Q: Which surface of the target does this antibody Fv cover?

A: The target is peptidase M52 from Actinomycetes, possibly just one domain of it. The Fv covers a largely helical patch rich in leucine and alanine, with charged residues and loops around its edges. All structures and binding effects here are computed, and none of these antibodies has been made or tested.

Q: Here is the target: MSTVIIGIGNTYRRDDGVGPVVAAAVGEQKLPGVRVVAGIEDPLSLLEVWPGAALAVLVDAAVASPPAPGRIHRIAAGEVTAPGGLSTHDLDIAGALALGRALGRAPERLVLFTVEAADTSHGIGLTPPVAAAVPQVVGAIMAEIGGFG

And here is the starting Fv: VH: DVQLQESGPSLVKPSQTLSLTCSVTGDSKRSKLWSWIRKFPGNRLEYMGFVLGKGTTYYNPSLKSRISITRDTSKNQYYLDLNSVTTEDTATYYCANNMPAYWGQGTLVTVSA VL: DIVLTQSPATLSVTPGNSVSLSCRASQSIDFFLHWYQQKSHESPRLLIKYAAERLSGIPSRFSGSGSGTDFTLSINSVETEDFGMYFCQQSLSLPWTFGGGTKLEIK

Co-folded model of the target and the binder:
């Protein structure tokens, strides 16, 4: 089974780097059939990364109001039903998936993990609650790969 | 932000190839999808096609393989070629990026004998 | 191709009044519907993406609603700079398609 783990975000913007951090941590496991791509900032770039995958797992930061920093959400492609519950970034990912499907350049399965951010100002390093979430997301990704692989 | 500008001929004869250039200035690194759109007399808009960053293209089937969209990343430009034009190709042509989020000013191209 | 039908074709309004512009899709496009404004001799400007998400810098008097096949752009208390053409566009299916437009003009 071909799996790609995609870290979305910018490591120079504090918690916006959680996607790349999680992706790098999964990459350190050196799992067969799993490739890792980090540092995707624009969702349309996914069209060049995810074709051919049986499973694509995206990891991204989320901003909520009120925030619960470190809170993890899992969204499968078929579970996106209400626009009012989606962030601007999630809508752009949904748009990229729709375009990918129309072009025949989409993964067979897509799962999105988000971690709610505390601080996305300029700077390196995750805030404590988001850093604490990283091992939990890595574990969830490993379960996702094993459950369908 | 990003600014786009179309350039090329304003008059083309039937059966010729219409060739347009889109020049991109500003922060183009966020532009991943590069489009051409045209507006016919009477305000009908048609999405013509796009090229992605690594060269993947999509062309509207209505253009029946007459269309080619290409990029030159070193010049920050992308191009439209529309072959075998007729008077029905008279339109204002726009380049645009992404959704499209940013549009050029448009250039009127008239096809007449 | 997905056909987008905009109505009315022309809408005459006195500044200060509110209006609603309709866009109907020939099949469900979920929330993949976007609204553009185009003034005379200008390029289109994206106002609203994904049915309801207003872009930064767009005045709050513009709002979008709807999902599936029926969508509305609302302009509360129309101002003189709002007159022009309005287009909807869908991005669910290729080719991406536009509606025929609604002309907003002074009454």
């Amino acid at each position: 089974m071909s799996t790609v783990i995609i870290g979305i975000g910018n490591t120079y913007r504090r918690d916006d780097g959680v996607g790349p951090v999680v992706a790098a941590a999964v990459g350190e496991q050196k799992l067969p059939g799993v490739r890792v791509v980090a540092g995707i900032e624009d969702p349309l770039s996914l069209l060049e990364v995810w074709p051919g995958a049986a499973l694509a797992v995206l990891v991204d930061a989320a901003v909520a109001s009120p925030p619960a920093p470190g809170r993890i959400h899992r969204i499968a492609a078929g579970e996106v039903t209400a626009p009012g519950g989606l962030s601007t970034h999630d809508l752009d990912i949904a748009g990229a998936l729709a375009l990918g499907r129309a072009l025949g350049r989409a993964p067979e399965r897509l799962v999105l993990f988000t971690v709610e951010a505390a601080d996305t100002s300029h700077g390196i390093g995750l805030t404590p609650p988001v850093a604490a979430a990283v091992p939990q997301v890595v574990g969830a990704i490993m379960a996702e790969i094993g459950g369908f692989g | 932000d990003v600014q786009l500008q179309e350039s090329g001929p304003s008059l083309v004869k039937p059966s010729q190839t219409l060739s347009l250039t889109c020049s991109v200035t500003g922060d183009s690194k966020r532009s991943k999808l590069w489009s051409w759109i045209r507006k016919f007399p009477g305000n009908r808009l048609e999405y013509m096609g796009f090229v992605l960053g690594k060269g993947t293209t999509y062309y509207n089937p209505s253009l029946k393989s007459r269309i080619s969209i290409t990029r030159d990343t070193s010049k920050n430009q992308y191009y439209l070629d529309l072959n075998s034009v007729t008077t029905e190709d008279t339109a204002t042509y726009y380049c645009a990026n992404n959704m499209p989020a940013y549009w050029g000013q448009g250039t009127l191209v008239t096809v007449s004998a | 191709d997905i056909v987008l039908t905009q109505s009315p074709a022309t809408l005459s309004v006195t500044p200060g009044n509110s209006v609603s512009l309709s866009c109907r899709a020939s099949q469900s496009i979920d929330f993949f519907l976007h609204w553009y404004q185009q003034k005379s001799h200008e390029s289109p400007r994206l106002l609203i993406k994904y049915a309801a998400e207003r872009l930064s810098g767009i005045p709050s008097r513009f709002s979008g609603s709807g999902s599936g096949t029926d969508f509305t752009l609302s302009i509360n208390s129309v101002e003189t700079e709002d007159f022009g053409m309005y287009f909807c566009q869908q991005s669910l299916s290729l080719p991406w398609t536009f509606g025929g437009g609604t002309k907003l003009e002074i009454k």

How do I tell the residues apart?

A: H: and L: mark the antibody's heavy and light chains, and residues without a prefix belong to the target. Numbering is sequential along each chain and follows no antibody convention. Each variant is built on the best design so far and compared with it.

Q: What happens with L:F32->I + L:Y50->F? In CDR-L1, L:F32 rests against A94, G95 and A98, while L:Y50 in CDR-L2 touches L91, D92 and G95.

A: Predicted affinity is much lower, and the model cannot place the antibody reliably. Alanine and glycine leave a flat stretch of helix that may suit a ring better than a branched isoleucine, but the tyrosine also loses its hydroxyl, so either substitution could be responsible.

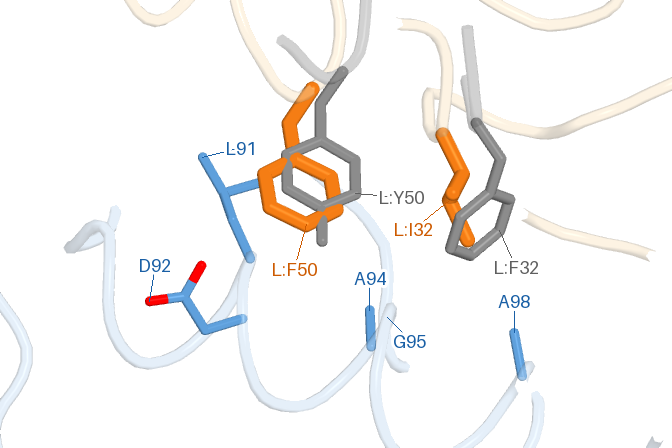
L:F32->I + L:Y50->F beside L91, D92, A94, G95 and A98, with old side chains in gray, new ones in orange and target residues in blue, as in the other close-ups. Dashes in these pictures mark polar contacts in a single prediction; the description keeps to bonds found in a majority of the models.

Q: In CDR-H2, H:K54 lies against E48. How does H:K54->N fare?

A: It underperforms in silico. Asparagine still touches E48, and the lysine had no salt bridge to lose, so the contacts leave the drop unexplained.

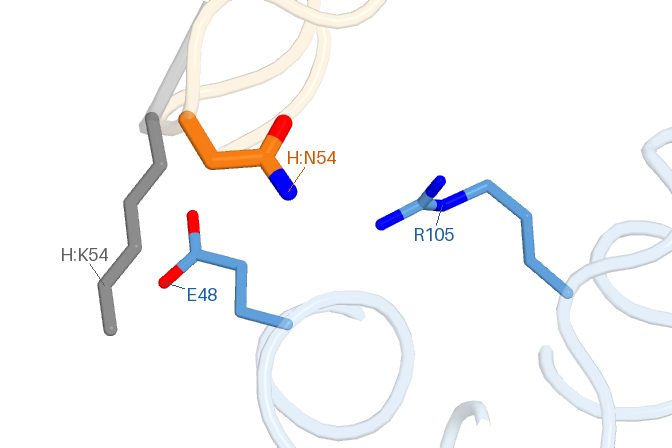
H:K54->N with target residues E48 and R105.

Q: What about L:Y50->R, replacing the tyrosine that meets L91, D92 and G95?

A: This is predicted to weaken binding greatly, and no dependable binding arrangement emerges. Arginine could in principle pair with D92, but its flexible, charged side chain is probably a poor substitute for a ring against L91 and G95.

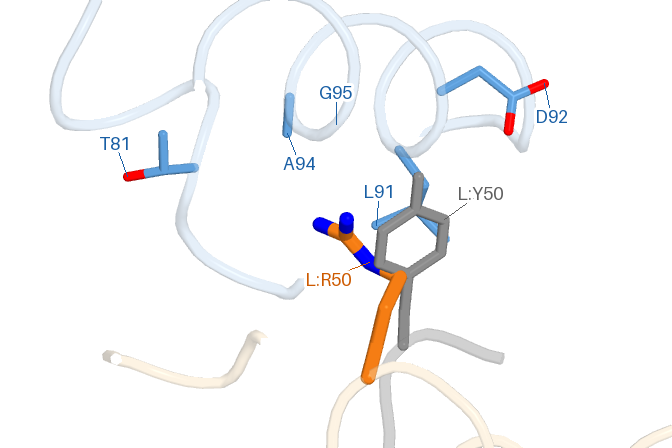
L:Y50->R with T81, L91, D92, A94 and G95.

Q: Consider H:F50->Y + L:F31->W + L:F32->I. H:F50 in CDR-H2 covers L99 and L103. L:F31 in CDR-L1 sits among V80, P83, L91 and A94, and L:F32 lies along A94, G95 and A98.

A: The combination is expected to hurt badly, leaving the complex too uncertain to read contacts from. A hydroxyl beside leucines, a bulkier ring at L:31 or the missing ring at L:32 might each disturb the fit. Both variants with L:F32->I do poorly, though neither isolates it.

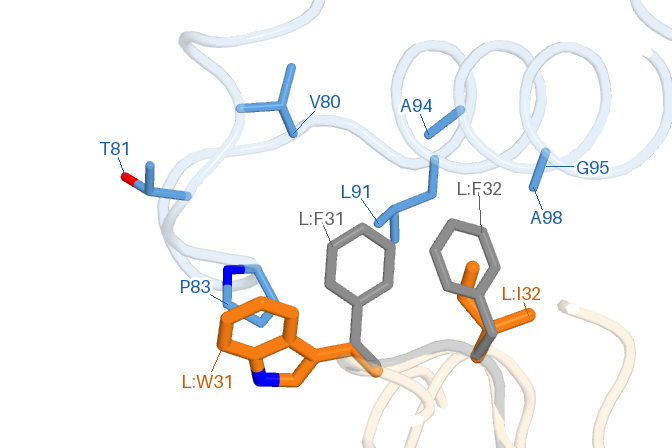
L:F31->W and L:F32->I laid onto the earlier design's pose, with V80, T81, P83, L91, A94, G95 and A98.

Q: And L:Y50->F alone, at the contact with L91, D92 and G95?

A: Predicted affinity falls sharply, with no trustworthy placement of the Fv. Only the hydroxyl has gone, which suggests that it matters, perhaps as a hydrogen-bond donor to D92, although the starting model shows only packing there. This substitution could by itself account for the first variant's result.

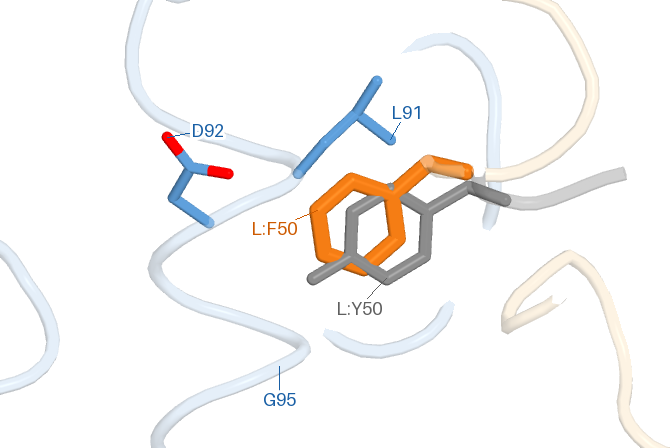
L:Y50->F with L91, D92 and G95.

Q: L:F31->M replaces the ring lying among V80, P83, L91 and A94. What follows?

A: The variant underperforms by a wide margin in silico, and its position on the target is unresolved. Methionine is hydrophobic too, so the likely loss is shape: a broad, rigid ring can fill the space between loop and helix better than a thin, flexible chain.

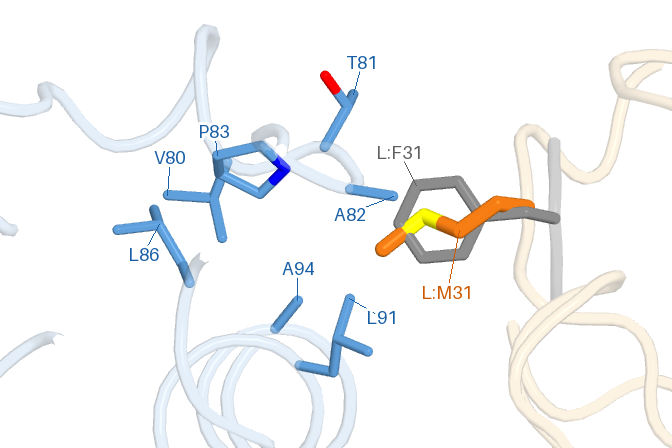
L:F31->M with V80, T81, A82, P83, L86, L91 and A94.

Q: L:S91 in CDR-L3 only grazes A98. What does L:S91->D do?

A: It is predicted to weaken binding. The aspartate has no lasting contact with the target, although L:Y50 gains hydrogen bonds to D92 and the backbone of L91. Placing an unpaired charge beside a nonpolar surface may cost more than those bonds return.

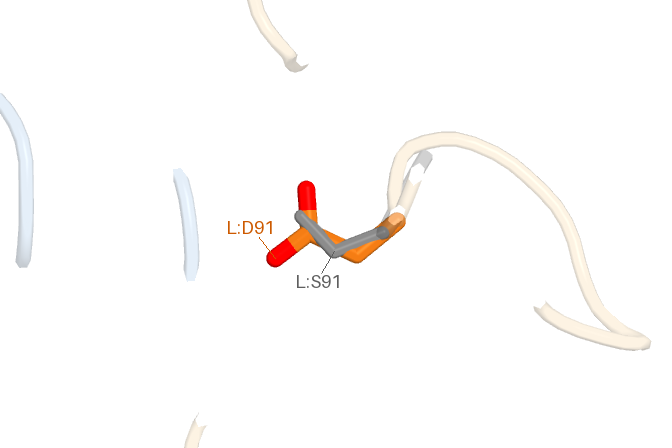
L:S91->D, with no target residue near enough to be drawn.

Q: H:T56 in CDR-H2 leans on R105. What about H:T56->D?

A: Predicted affinity is higher, and this becomes the best design so far. The aspartate forms a salt bridge with R105. That probably explains the gain, since a similarly sized side chain now complements the arginine's positive charge.

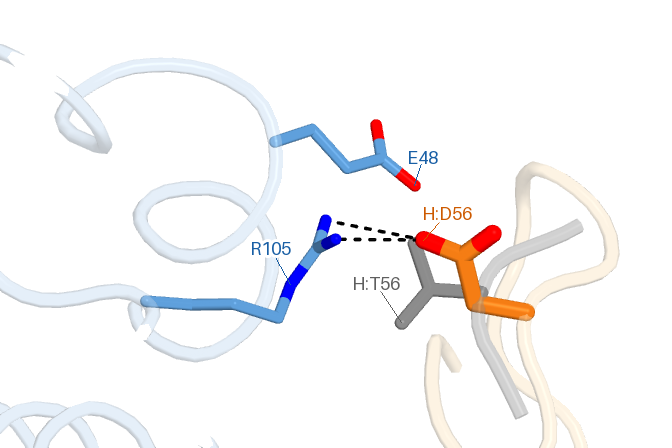
H:T56->D with E48 and R105.

Q: With H:D56 in place, how does L:Y50->S do at the tyrosine's contact with L91, D92 and G95?

A: It is expected to hurt a great deal. Serine loses those contacts and only brushes P83. A hydroxyl alone seems insufficient, presumably because the ring both covers the helix and holds the hydroxyl within reach of D92.

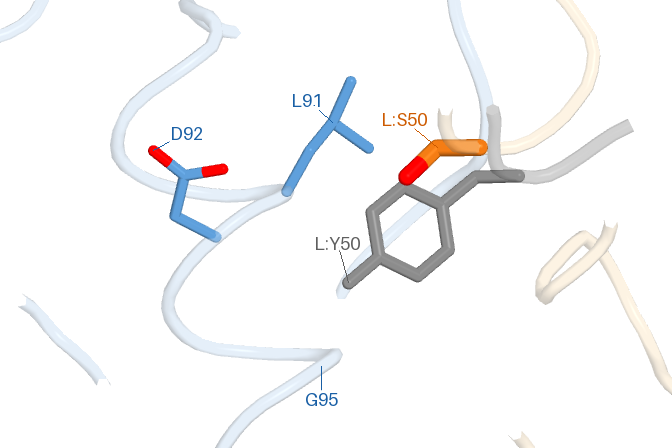
L:Y50->S with L91, D92 and G95.

Q: Take H:Y58->F + L:Y50->L. H:Y58 in CDR-H2 touches L103, and L:Y50 lies over L91, D92 and G95.

A: Binding is predicted to be far weaker, and the model finds no convincing complex. Leucine has neither ring nor hydroxyl, so L:50 is the natural suspect given the earlier variants. The effect of H:Y58->F cannot be separated out.

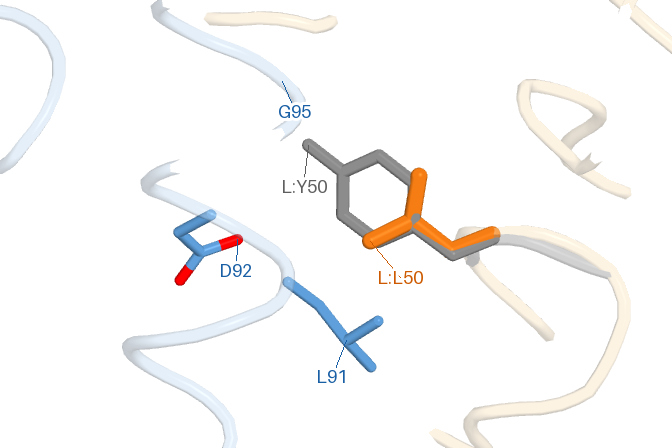
L:Y50->L laid onto the earlier design's pose, with L91, D92 and G95.

Q: How about L:S91->N + L:L94->D in CDR-L3? The serine skims A98, and the leucine nestles against L99, A102 and L103.

A: The pair underperforms heavily in silico, without a reliable docked structure. Aspartate at L:94 would put a charge against three nonpolar side chains, a plausible cause, though the asparagine may contribute too.

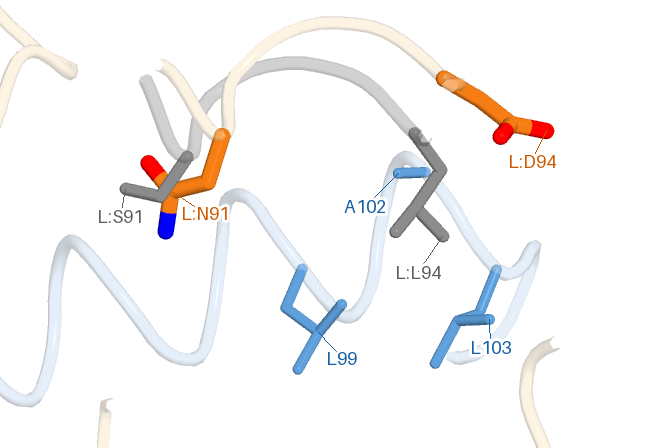
L:S91->N + L:L94->D laid onto the earlier design's pose, with L99, A102 and L103.

Q: L:Y50->H puts a different ring against L91, D92 and G95. What is the result?

A: Predicted affinity is far lower, and the binding geometry is uncertain. Histidine is aromatic and can donate a hydrogen bond, but it is shorter and more polar than tyrosine. The site appears to need tyrosine's particular combination of surface and reach.

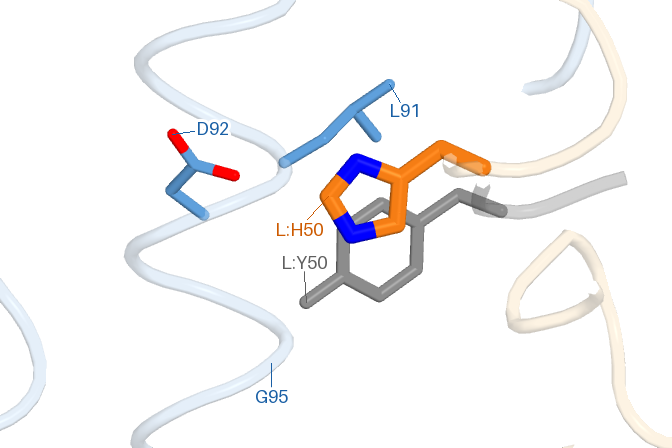
L:Y50->H with L91, D92 and G95.

Q: What about H:K54->D + H:M99->F? The lysine touches E48, while H:M99 in CDR-H3 has no consistent contact with the target.

A: Together they outperform the best design so far in silico, and both are carried forward. H:D54 joins H:D56 in forming a salt bridge with R105, and H:L52 now packs against that arginine. H:F99 reaches G95, where the lack of a side chain lets a ring approach the helix. Charge pairing and added packing could each help, and their shares are unknown.

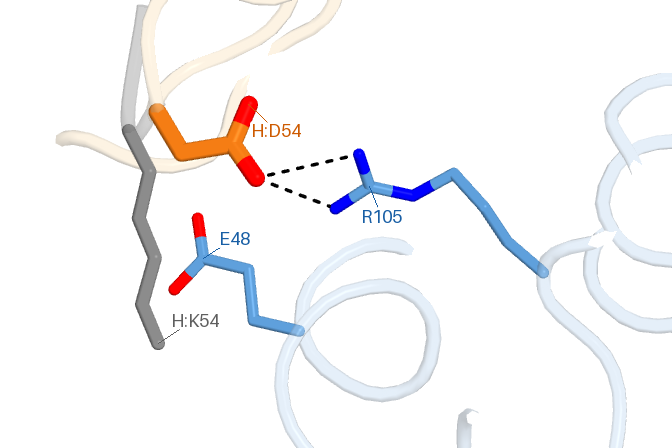
H:K54->D with E48 and R105.

Q: Now consider H:S31->R + H:N98->D + H:P100->L. In CDR-H3, H:N98 touches L44. Neither its neighbor H:P100 nor H:S31 in CDR-H1 stays in contact with the target.

A: The set is predicted to strengthen binding, so all three join the best design so far. H:R31 and H:L100 make no persistent target contact, and H:D98 keeps L44 while sitting near the like-charged D42, normally a liability. The new packing is elsewhere: H:K32 on S45, H:L33 on L44 and H:F99 on D92. The loops may settle more closely onto the target, but no single substitution can be credited.

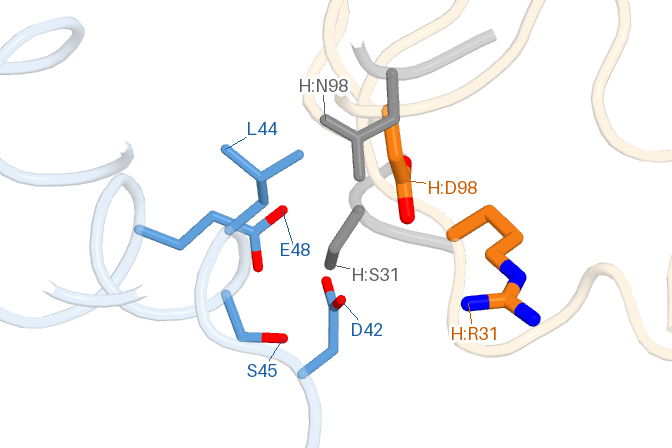
H:S31->R and H:N98->D with D42, L44, S45 and E48.

Q: What comes of H:L52->A + L:K49->Q + L:E53->S? H:L52 in CDR-H2 rests on R105. The framework residue L:K49 touches T88 and forms a salt bridge with D92, and L:E53 in CDR-L2 hydrogen-bonds to T88 and touches L91.

A: Predicted affinity is about the same, and the substitutions are not kept. H:A52 loses contact, L:Q49 only grazes T88 and D92, and L:S53 does likewise at T88 and L91. H:K32 also leaves S45 and H:F50 leaves L99, while H:D54 picks up E48 and H:Y58 picks up L103. The lost interactions may be worth little, or the new packing may offset them.

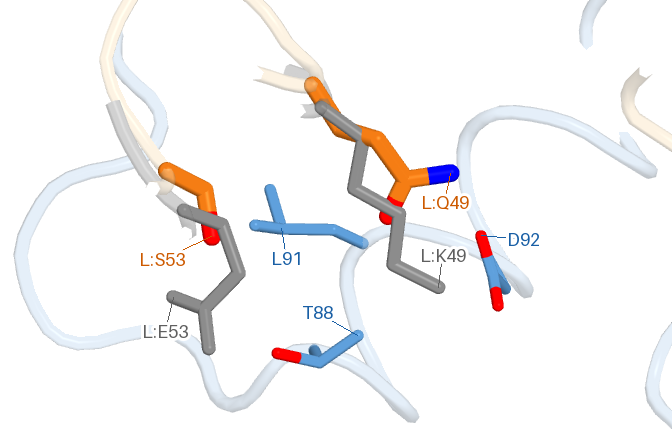
L:K49->Q and L:E53->S with T88, L91 and D92.

Q: And H:D98->T + H:F99->R + L:Y50->F? H:D98 touches L44 near D42, and H:F99 by now covers L44, D92, G95 and A96. L:Y50 lies against L91 and D92, with a hydrogen bond to the latter.

A: This is expected to hurt severely. H:T98 keeps L44 without the charge conflict. H:R99 also keeps L44 and gains a salt bridge and a backbone hydrogen bond with D92, but gives up G95 and A96. L:F50 retains its packing and loses its hydrogen bond. Since L:Y50->F was very costly alone in the starting design, it may explain much of this, leaving the heavy-chain substitutions hard to judge.

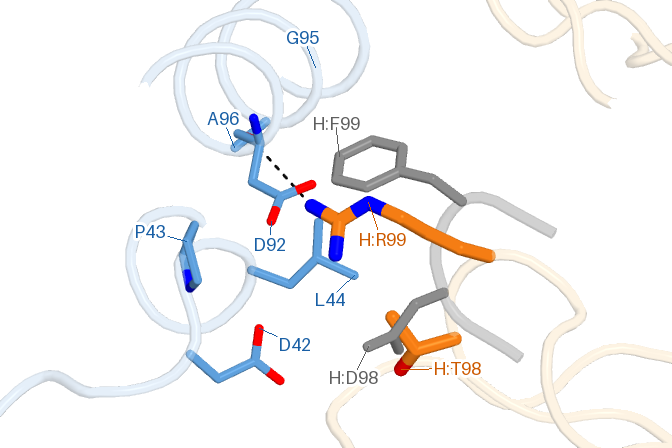
H:D98->T and H:F99->R with D42, P43, L44, D92, G95 and A96.

Q: What does H:K32->G + L:L55->E do? H:K32 in CDR-H1 touches L44 and S45 and forms a salt bridge with E48, whereas L:L55 in CDR-L2 has no regular target contact.

A: The variant performs about equally in silico, so the best design so far stands. H:G32 makes only faint contact with D42 and L44, and L:E55 stays off the target. H:R31 takes over the salt bridge to E48, which may compensate for the missing lysine. H:D54 also touches E48, and L:K49 loses its salt bridge with D92.

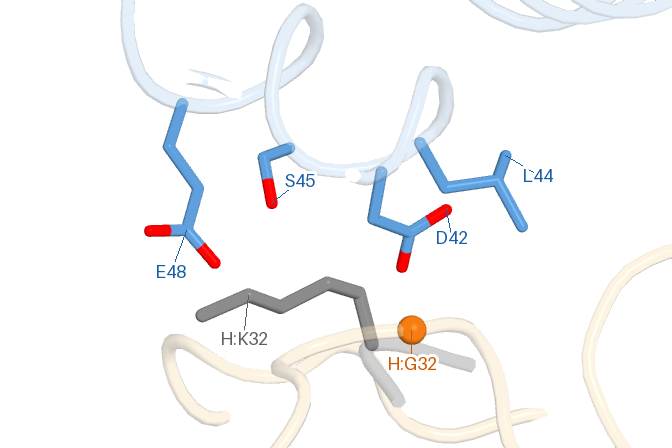
H:K32->G with D42, L44, S45 and E48.

Q: Which design comes out best overall?

A: The one carrying H:S31->R + H:K54->D + H:T56->D + H:N98->D + H:M99->F + H:P100->L, with the light chain unchanged. Its predicted binding is far stronger than the starting design's, and its interface is modelled with confidence.

Its sequence is: VH: DVQLQESGPSLVKPSQTLSLTCSVTGDSKRRKLWSWIRKFPGNRLEYMGFVLGDGDTYYNPSLKSRISITRDTSKNQYYLDLNSVTTEDTATYYCANDFLAYWGQGTLVTVSA VL: DIVLTQSPATLSVTPGNSVSLSCRASQSIDFFLHWYQQKSHESPRLLIKYAAERLSGIPSRFSGSGSGTDFTLSINSVETEDFGMYFCQQSLSLPWTFGGGTKLEIK

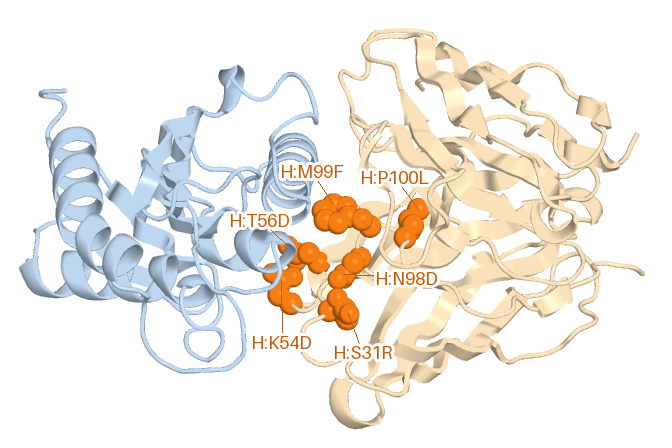
The whole final complex, with the target in pale blue, the binder in pale orange and side chains that differ from the start as orange spheres.

Q: What does this target want from a binder?

A: The predictions favor aromatic rings along the helix running through L91 to A98. Tyrosine at L:50 has the strongest support, apparently because it combines packing with a hydrogen bond to D92. Phenylalanine is favored at L:31, and also at L:32 and H:99, though those were changed only in combinations. In the best model, nonpolar H:F50, L:L94 and L:W96 cover the patch formed by L99, A102 and L103, while H:L33 and H:F99 cover L44.

Around that core, the predictions favor complementary charges, most clearly aspartate at H:56 facing R105, with H:D54 alongside. H:R30 pairs with E41 and H:K32 with E48, although H:K32 seems replaceable, as do L:K49 and L:E53. The changes to avoid are replacing L:Y50, even with a close relative, trading the L:F31 ring for a flexible chain, and putting a negative charge at L:91 or, probably, L:94.